Side-chain changes in a minibinder against a Psychrobacter acetyltransferase

The starting design is a helical minibinder of 78 residues that lies against the strands and neighbouring loops of a ribosomal-protein-alanine N-acetyltransferase from Psychrobacter. All structures and outcomes described here are predicted by a model, and none is measured.

Target sequence: MRRLRVKQSTEYDICSVTDASHDTDLVRQIANIEALIQPHDAWSQDSIASLLSQDSNHCWAVIEGSLKANVGDENEIKVVAYCLYSTVFETAEILRIGTHPKYQRQGLATCLLKPLIKHMPNKELERILLEVRADNHAAIALYKKMGFELIHTRIAYYSSPVCDALIMAYQDTNND

Starting binder sequence: SAVEKAQEMKIKVIEKMAEVKNNPEGRDELIELAKSAIEEVKKMLDESDEGDRFLLRQVLRFLMFELVLVLQEMKQQQ

Folding the sequences together gives this model.
Amino acid sequence: MRRLRVKQSTEYDICSVTDASHDTDLVRQIANIEALIQPHDAWSQDSIASLLSQDSNHCWAVIEGSLKANVGDENEIKVVAYCLYSTVFETAEILRIGTHPKYQRQGLATCLLKPLIKHMPNKELERILLEVRADNHAAIALYKKMGFELIHTRIAYYSSPVCDALIMAYQDTNND
Amino acid sequence: SAVEKAQEMKIKVIEKMAEVKNNPEGRDELIELAKSAIEEVKKMLDESDEGDRFLLRQVLRFLMFELVLVLQEMKQQQ
Repeated sequence: MRRLRVKQSTEYDICSVTDASHDTDLVRQIANIEALIQPHDAWSQDSIASLLSQDSNHCWAVIEGSLKANVGDENEIKVVAYCLYSTVFETAEILRIGTHPKYQRQGLATCLLKPLIKHMPNKELERILLEVRADNHAAIALYKKMGFELIHTRIAYYSSPVCDALIMAYQDTNND
Repeated sequence: SAVEKAQEMKIKVIEKMAEVKNNPEGRDELIELAKSAIEEVKKMLDESDEGDRFLLRQVLRFLMFELVLVLQEMKQQQ
């Protein structure tokens, strides 16, 4: 389990969510966060499980309270952020990324994406693709800061409200 | 089923992607295959019940990303 330091006073862990049969509680918690942050397009526990049954799909979760939890106490593991992505050849496509409302603006999305970017050579990835609402200015600014660039716009792709979708890409460069 | 047919189309696109990696002459063929698969999956979405829609949307998303990527690669080679 990877240790992640987001703030000096708070420690989070990152864990792999492998499949619904082994990680049922984690998948349920992800679906609960989906219901909070995606009121018109929440992914259900069953939908997430069906995605994870495919070998090309991967999920990472940021966990609060997993390491050094007090034994015999109210030491429940809590998912606070997650990222689902798919790999085909040299491309990773971000399928979903979300952060629990109480934990937003603490850099947790960055903590999920940075390891993926850092390990692109080890995973033989040349690019990471993501899709974001054009009105999600905070996420767009974050992705640009991380090195993602706009490569395409799909006009009026989202609904509720109607909004363009920006397709952004992080490209691994040969000159690094 | 509709999901199975869509997954077969996704596999055909993936197989063509593998061919094109070493033979860029096939990119126009890949683009047309992806466009055709996109239109067919859109028809499946219009005709499918809600049980199949989630997975069909994910196949559609894959196909649309791949089309964008191939078109982006062609622009960068100019």

The binder's third helix supplies most of the interface. Its Phe54 and Gln58 sit by target Trp43 and Leu51, Arg61 and Phe65 face the strands around target Glu93, and Val68 and Gln72 reach target Ile151. From the binder's first helix, Ile14, Met17 and Lys21 meet the target's Val88 to Glu90. Every mutation is in the binder, and each mutant is built on and compared with the incumbent, the best design so far.

Phe62→His replaces a third-helix ring that rests on target Val88. The mutation is expected to reduce affinity greatly. His62 hydrogen-bonds to target Glu93 but leaves Val88, and the binder loses contacts with target Phe89 and Arg154. A polar ring may be poorly accommodated here, even with a partner available.

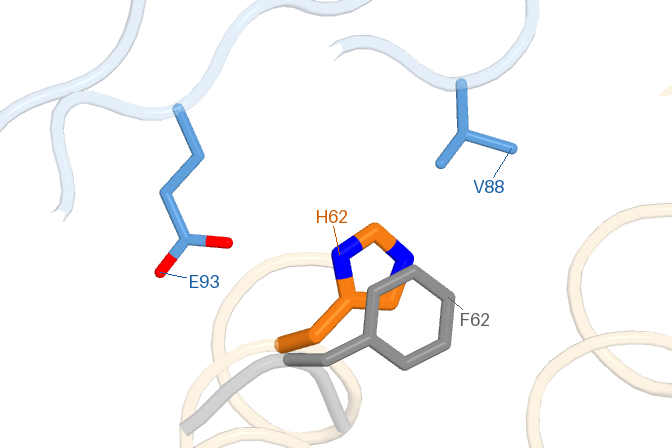
Phe62→His beside target Val88 and Glu93, with the old side chain in gray, the new one in orange and target residues in blue. The close-ups each come from a single predicted structure, whose polar contacts are dashed; the text follows the consensus of the predictions, so the two can differ.

Leu69→Asp alters a residue further along that helix, lying against target Arg127. A large drop in affinity is predicted. The mutant cannot be placed on the target with confidence, so its contacts are unknown. A short carboxylate may be a poor substitute for leucine's nonpolar surface, despite the arginine nearby.

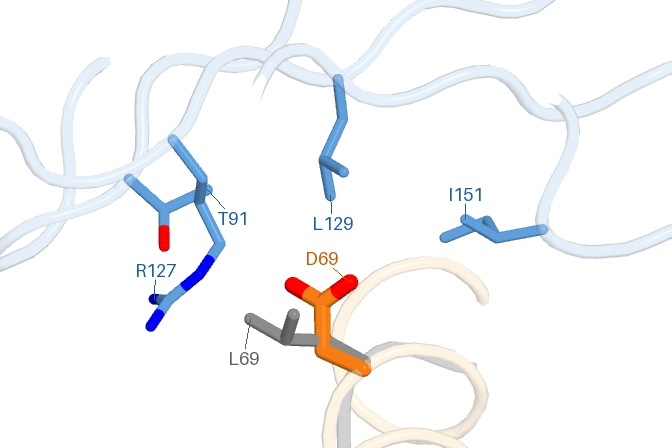
Leu69→Asp, laid onto the earlier design's pose, with target Thr91, Arg127, Leu129 and Ile151.

Gln72→Trp changes a side chain near the end of the third helix that touches target Ile151. It is expected to enhance affinity, and the mutant becomes the incumbent. Trp72 keeps Ile151 and also reaches target Gln171. The broad indole probably covers this patch more fully, outweighing the loss of a hydrogen bond from the binder's Met64 backbone to target Arg154.

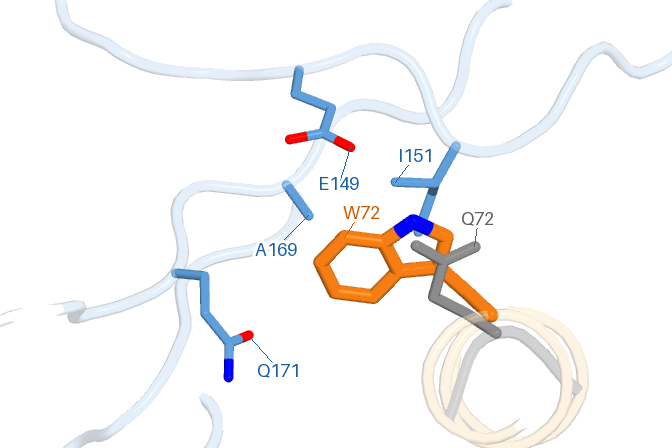
Gln72→Trp with target Glu149, Ile151, Ala169 and Gln171.

In the first helix, Ile14→Thr replaces a residue nestled against target Val88 and Phe89. Affinity is expected to fall. Thr14 touches the same residues, so the contacts alone do not explain this, although a smaller, more polar side chain plausibly suits these hydrophobic partners less well.

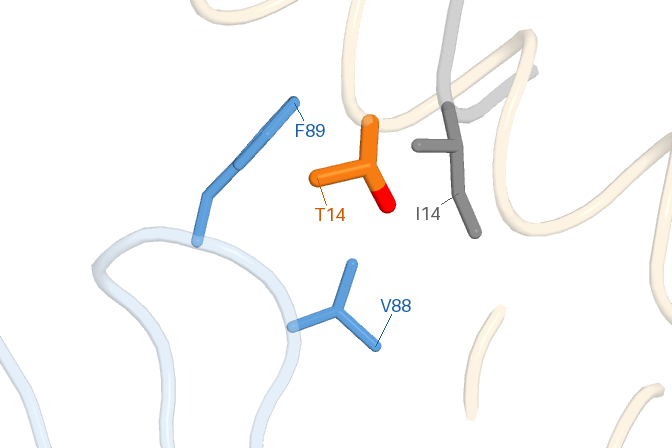
Ile14→Thr with target Val88 and Phe89.

Asp49→Lys + Met64→Tyr + Leu69→Tyr combines a loop position that has no persistent target contact with two interface positions: Met64 leans on target Arg154, and Leu69 on target Arg127 and Leu129. The combination is expected to enhance affinity and is carried forward whole. Tyr64 hydrogen-bonds to target His152 and lies against Arg154 and Ile167. Tyr69 keeps the leucine's partners and adds hydrogen bonds to target Arg127 and Gln171, although binder Glu73 loses its salt bridge to Arg127. Lys49 makes no lasting contact. Tyrosine's pairing of a flat ring with a hydroxyl probably suits this mixed surface, but no single mutation can be credited.

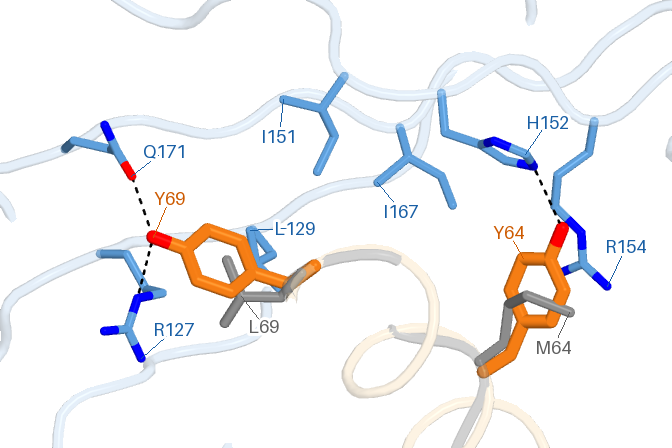
Leu69→Tyr and Met64→Tyr with target Arg127, Leu129, His152, Arg154, Ile167 and Gln171.

Phe54→Tyr adds a hydroxyl to the ring that sits among target Trp43, Ser47 and Leu51. The prediction is for reduced affinity. Tyr54 retains only Ser47, while binder Gln58 loses target Trp43 and binder Arg61 gives up target Leu95 for a salt bridge with Glu93. The hydroxyl seems to fit badly in this largely nonpolar spot and to shift its neighbours.

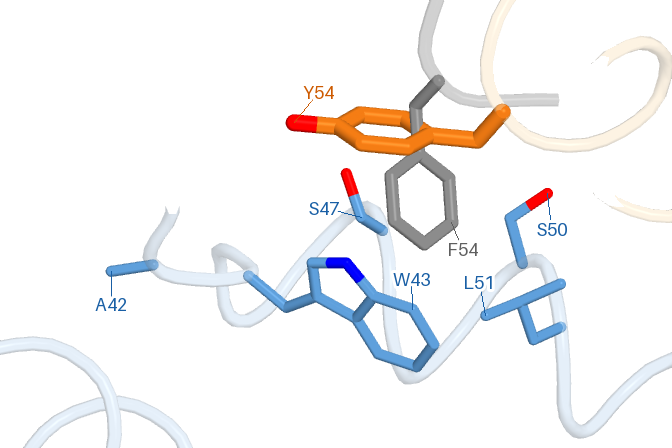
Phe54→Tyr with target Trp43, Ser47, Ser50 and Leu51.

Phe65→Arg acts at the centre of the interface, where the ring meets target Glu93, Leu129, Leu130, Glu131 and Ile167. This mutation is expected to reduce affinity. Arg65 forms salt bridges with both glutamates and a hydrogen bond to the target's Ile94 backbone, but no longer touches the leucines or Ile167. Charge pairing apparently fails to make up for leaving this hydrophobic patch altogether.

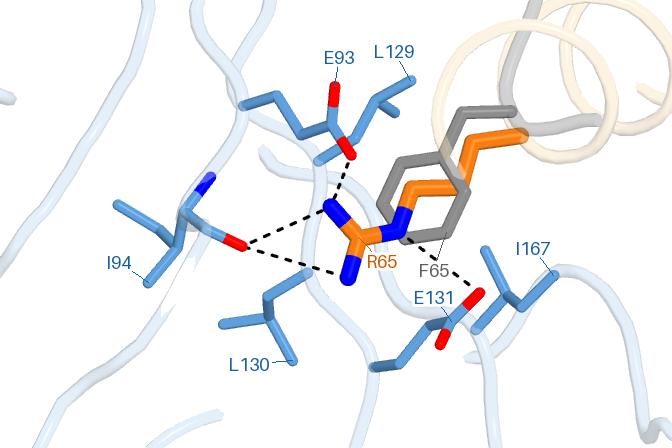
Phe65→Arg with target Glu93, Ile94, Leu129, Glu131 and Ile167.

Trp72→Gln restores the starting residue in place of an indole that now spans target Glu149, Ile151 and Gln171. Affinity is expected to decline sharply. Gln72 reaches only Ile151, which supports the view that broad coverage matters here.

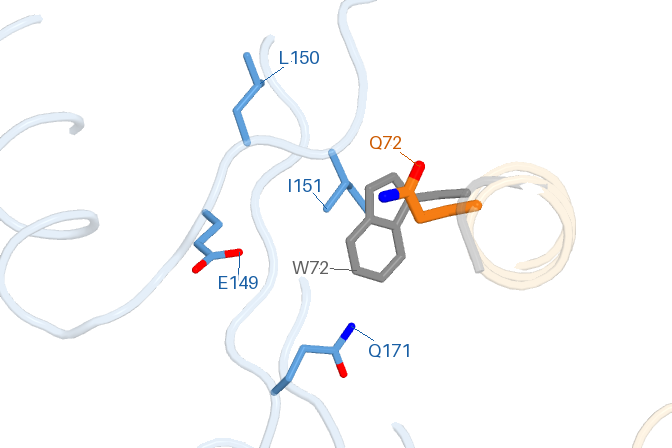
Trp72→Gln with target Glu149, Leu150, Ile151 and Gln171.

Lys21→Glu + Tyr64→Glu + Tyr69→Asn replaces a lysine that forms salt bridges with target Glu90 and Glu126, along with the tyrosines bonded to target His152, Arg127 and Gln171. Together these are expected to reduce affinity severely. The binder adopts a different pose, with Glu21 at target His152, Asn69 at target Ile155 and Glu64 lacking a stable partner. Reversing a charge beside acidic residues and removing the rings could each undermine the original placement, and their effects cannot be separated.

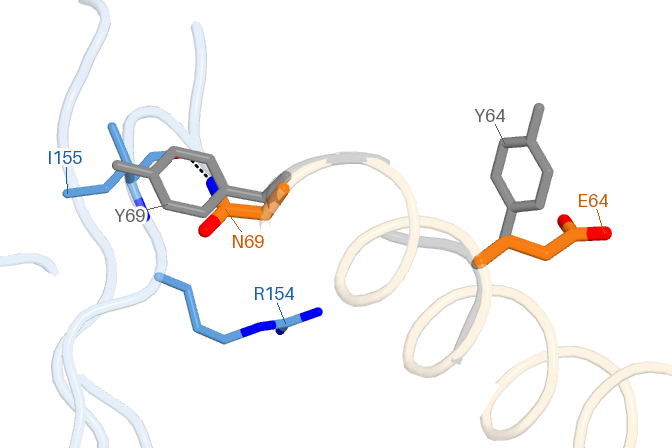
Tyr69→Asn and Tyr64→Glu with target Arg154 and Ile155, the old binder laid onto the new pose.

Glu66→Met changes a third-helix carboxylate that lies close to target Glu93. Enhanced affinity is predicted, and this mutant takes over as the incumbent. Met66 settles against target Thr91, probably relieving repulsion between like charges while adding nonpolar contact. The binder's first helix also adjusts: Gln7 hydrogen-bonds to target Gln54, Glu15 meets target Phe89, and Met17 moves from Phe89 to target Arg127.

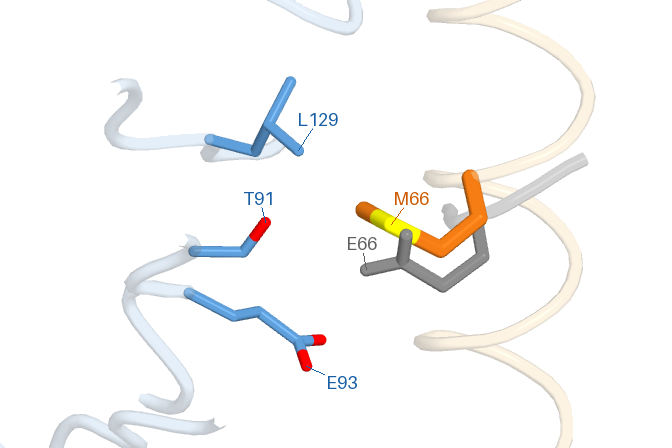
Glu66→Met with target Thr91, Glu93 and Leu129.

Phe65→Tyr puts a hydroxyl on the central ring, between the target's Glu93 and Glu131 and its Leu129, Leu130 and Ile167. Affinity is expected to stay about the same, so the incumbent stands. Tyr65 leaves the leucines but keeps Ile167 and hydrogen-bonds to Glu131, which may be an even trade.

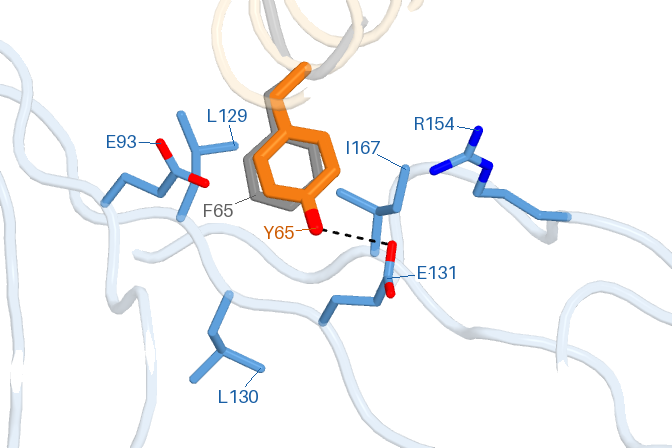
Phe65→Tyr with target Glu93, Leu129, Leu130, Glu131 and Ile167.

Arg61→Lys + Phe65→Leu + Trp72→Tyr changes the central ring, the indole over target Ile151 and Gln171, and an arginine that pairs with target Glu93 and hydrogen-bonds to the backbone of target Ile94 and Leu95. No appreciable change in affinity is expected, and the set is not adopted. Lys61 preserves the salt bridge, Leu65 touches target Glu93, Leu129 and Ile167, and Tyr72 keeps Ile151 while hydrogen-bonding to target Glu149. Each replacement seems to retain enough of the old chemistry, though gains and losses could be cancelling.

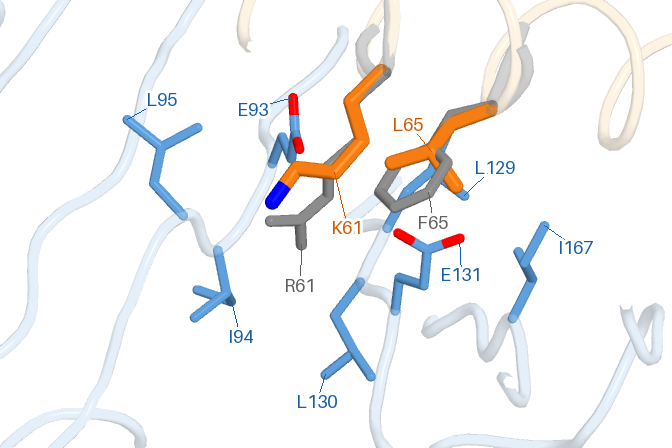
Phe65→Leu and Arg61→Lys with target Glu93, Ile94, Leu95, Leu129, Glu131 and Ile167.

Met17→Asp + Arg61→His + Phe62→Tyr alters the same arginine, a methionine lying against target Arg127, and a phenylalanine now resting on target Glu93. The mutant is expected to have much lower affinity. Asp17 sits near the like charge of target Glu90. His61 hydrogen-bonds to target Glu93 and Glu131 but lacks the salt bridge and backbone bonds, and Tyr62 stays on Glu93. Repulsion, lost positive charge and another polar ring at position 62 are all possible causes.

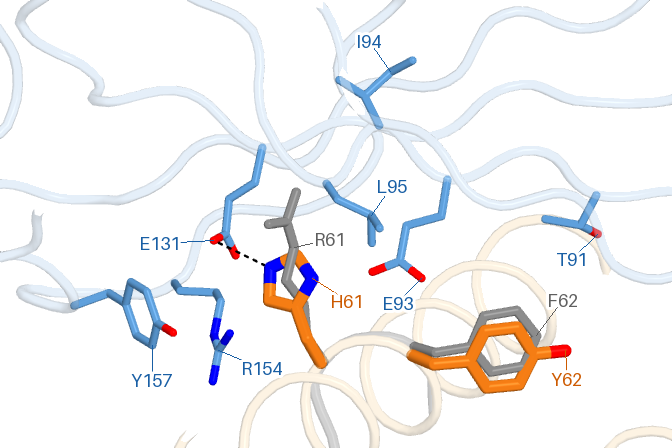
Arg61→His and Phe62→Tyr with target Thr91, Glu93, Ile94, Leu95 and Glu131.

Arg61→Lys alone replaces the guanidinium that engages target Glu93 and the backbone of Ile94 and Leu95. Predicted affinity is essentially unchanged, and the arginine stays. Lys61 forms its salt bridge with target Glu131 instead and makes no backbone bonds, suggesting that a flexible positive charge near either glutamate suffices.

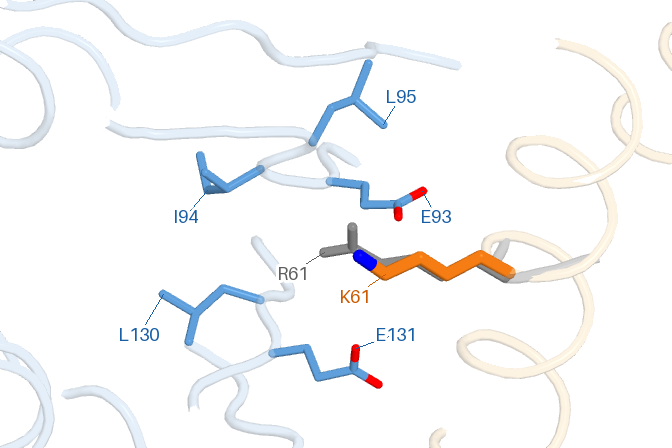
Arg61→Lys with target Glu93, Ile94, Leu95 and Glu131.

Phe65→Glu introduces an acid where the ring touches target Glu93 and Glu131 and the neighbouring hydrophobic patch. It is expected neither to enhance nor to reduce affinity noticeably, and is not kept. Glu65 lies near both like charges yet remains against target Leu129 and Ile167. The contacts do not fully explain this tolerance. However, every tolerated residue at this position keeps Ile167, whereas arginine, tried on an earlier incumbent, does not.

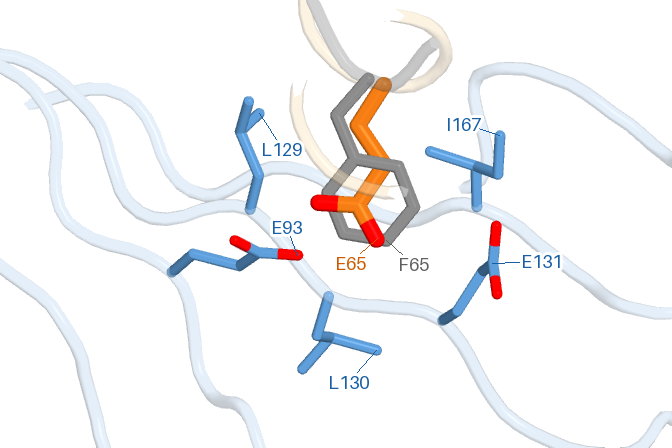
Phe65→Glu with target Glu93, Leu129, Glu131 and Ile167.

Phe62→Ala removes the ring that rests on target Glu93. Affinity is expected to hold roughly steady, and the incumbent is retained. Ala62 only grazes Glu93, while binder Met66 gains target Leu129 and binder Arg61 gains a salt bridge with target Glu131. The ring thus appears dispensable in this design, so the earlier result with histidine may reflect the polar group introduced more than the packing lost.

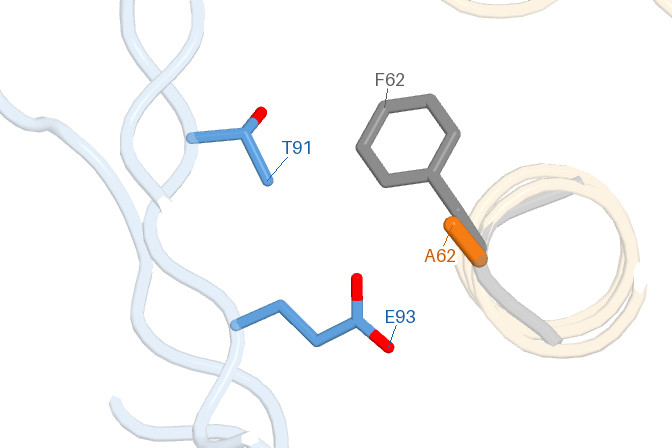
Phe62→Ala with target Thr91 and Glu93.

Glu15→Lys reverses the charge of a first-helix residue lying against target Phe89. Little effect on affinity is expected, and the glutamate remains. Lys15 makes the same contact, probably through the aliphatic portion that both side chains share.

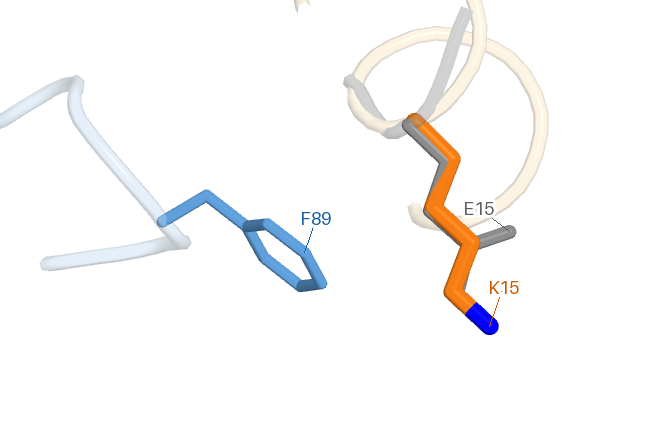
Glu15→Lys with target Phe89.

The best design overall is the incumbent carrying Asp49→Lys + Met64→Tyr + Glu66→Met + Leu69→Tyr + Gln72→Trp. These mutations are expected to enhance affinity greatly over the starting design, and the interface is predicted with confidence.

Final binder sequence: SAVEKAQEMKIKVIEKMAEVKNNPEGRDELIELAKSAIEEVKKMLDESKEGDRFLLRQVLRFLYFMLVYVLWEMKQQQ

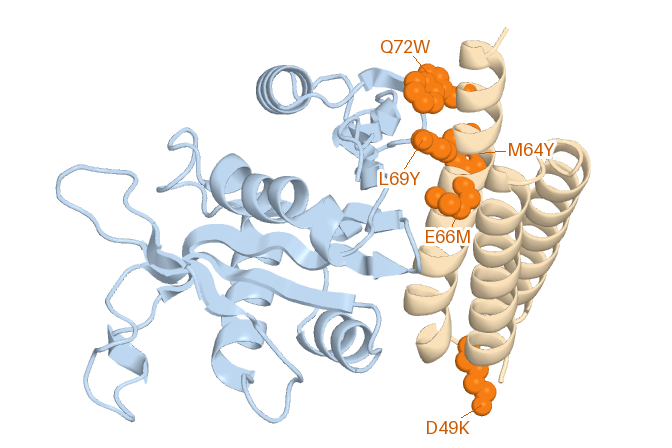
The final complex, with the target in pale blue, the binder in pale orange and the side chains that differ from the start as orange spheres.

For this target, the predictions favor a helix that covers the strands with large side chains. Binder position 72 prefers a broad aromatic over target Ile151 and Gln171. Tyrosines at binder positions 64 and 69, introduced together, combine packing with hydrogen bonds to target His152, Arg127 and Gln171. Binder position 65 accepts varied side chains that stay in touch with target Ile167. Near target Glu93, arginine or lysine suits binder position 61, and methionine is favored over glutamate at 66. Binder Phe54 by target Trp43 and Leu51, and binder Ile14 by target Val88 and Phe89, are best left hydrophobic, while the charge at binder position 15 matters little.

The predictions disfavor aspartate at binder position 69, glutamine at 72, arginine at 65, histidine at 62, and hydroxyl-bearing replacements at 14 and 54. Acids at binder positions 17 and 21, near target Glu90, are also suspect, though they appear only in combinations. New hydrogen bonds or salt bridges tend not to improve predicted affinity when they come at the cost of hydrophobic contact.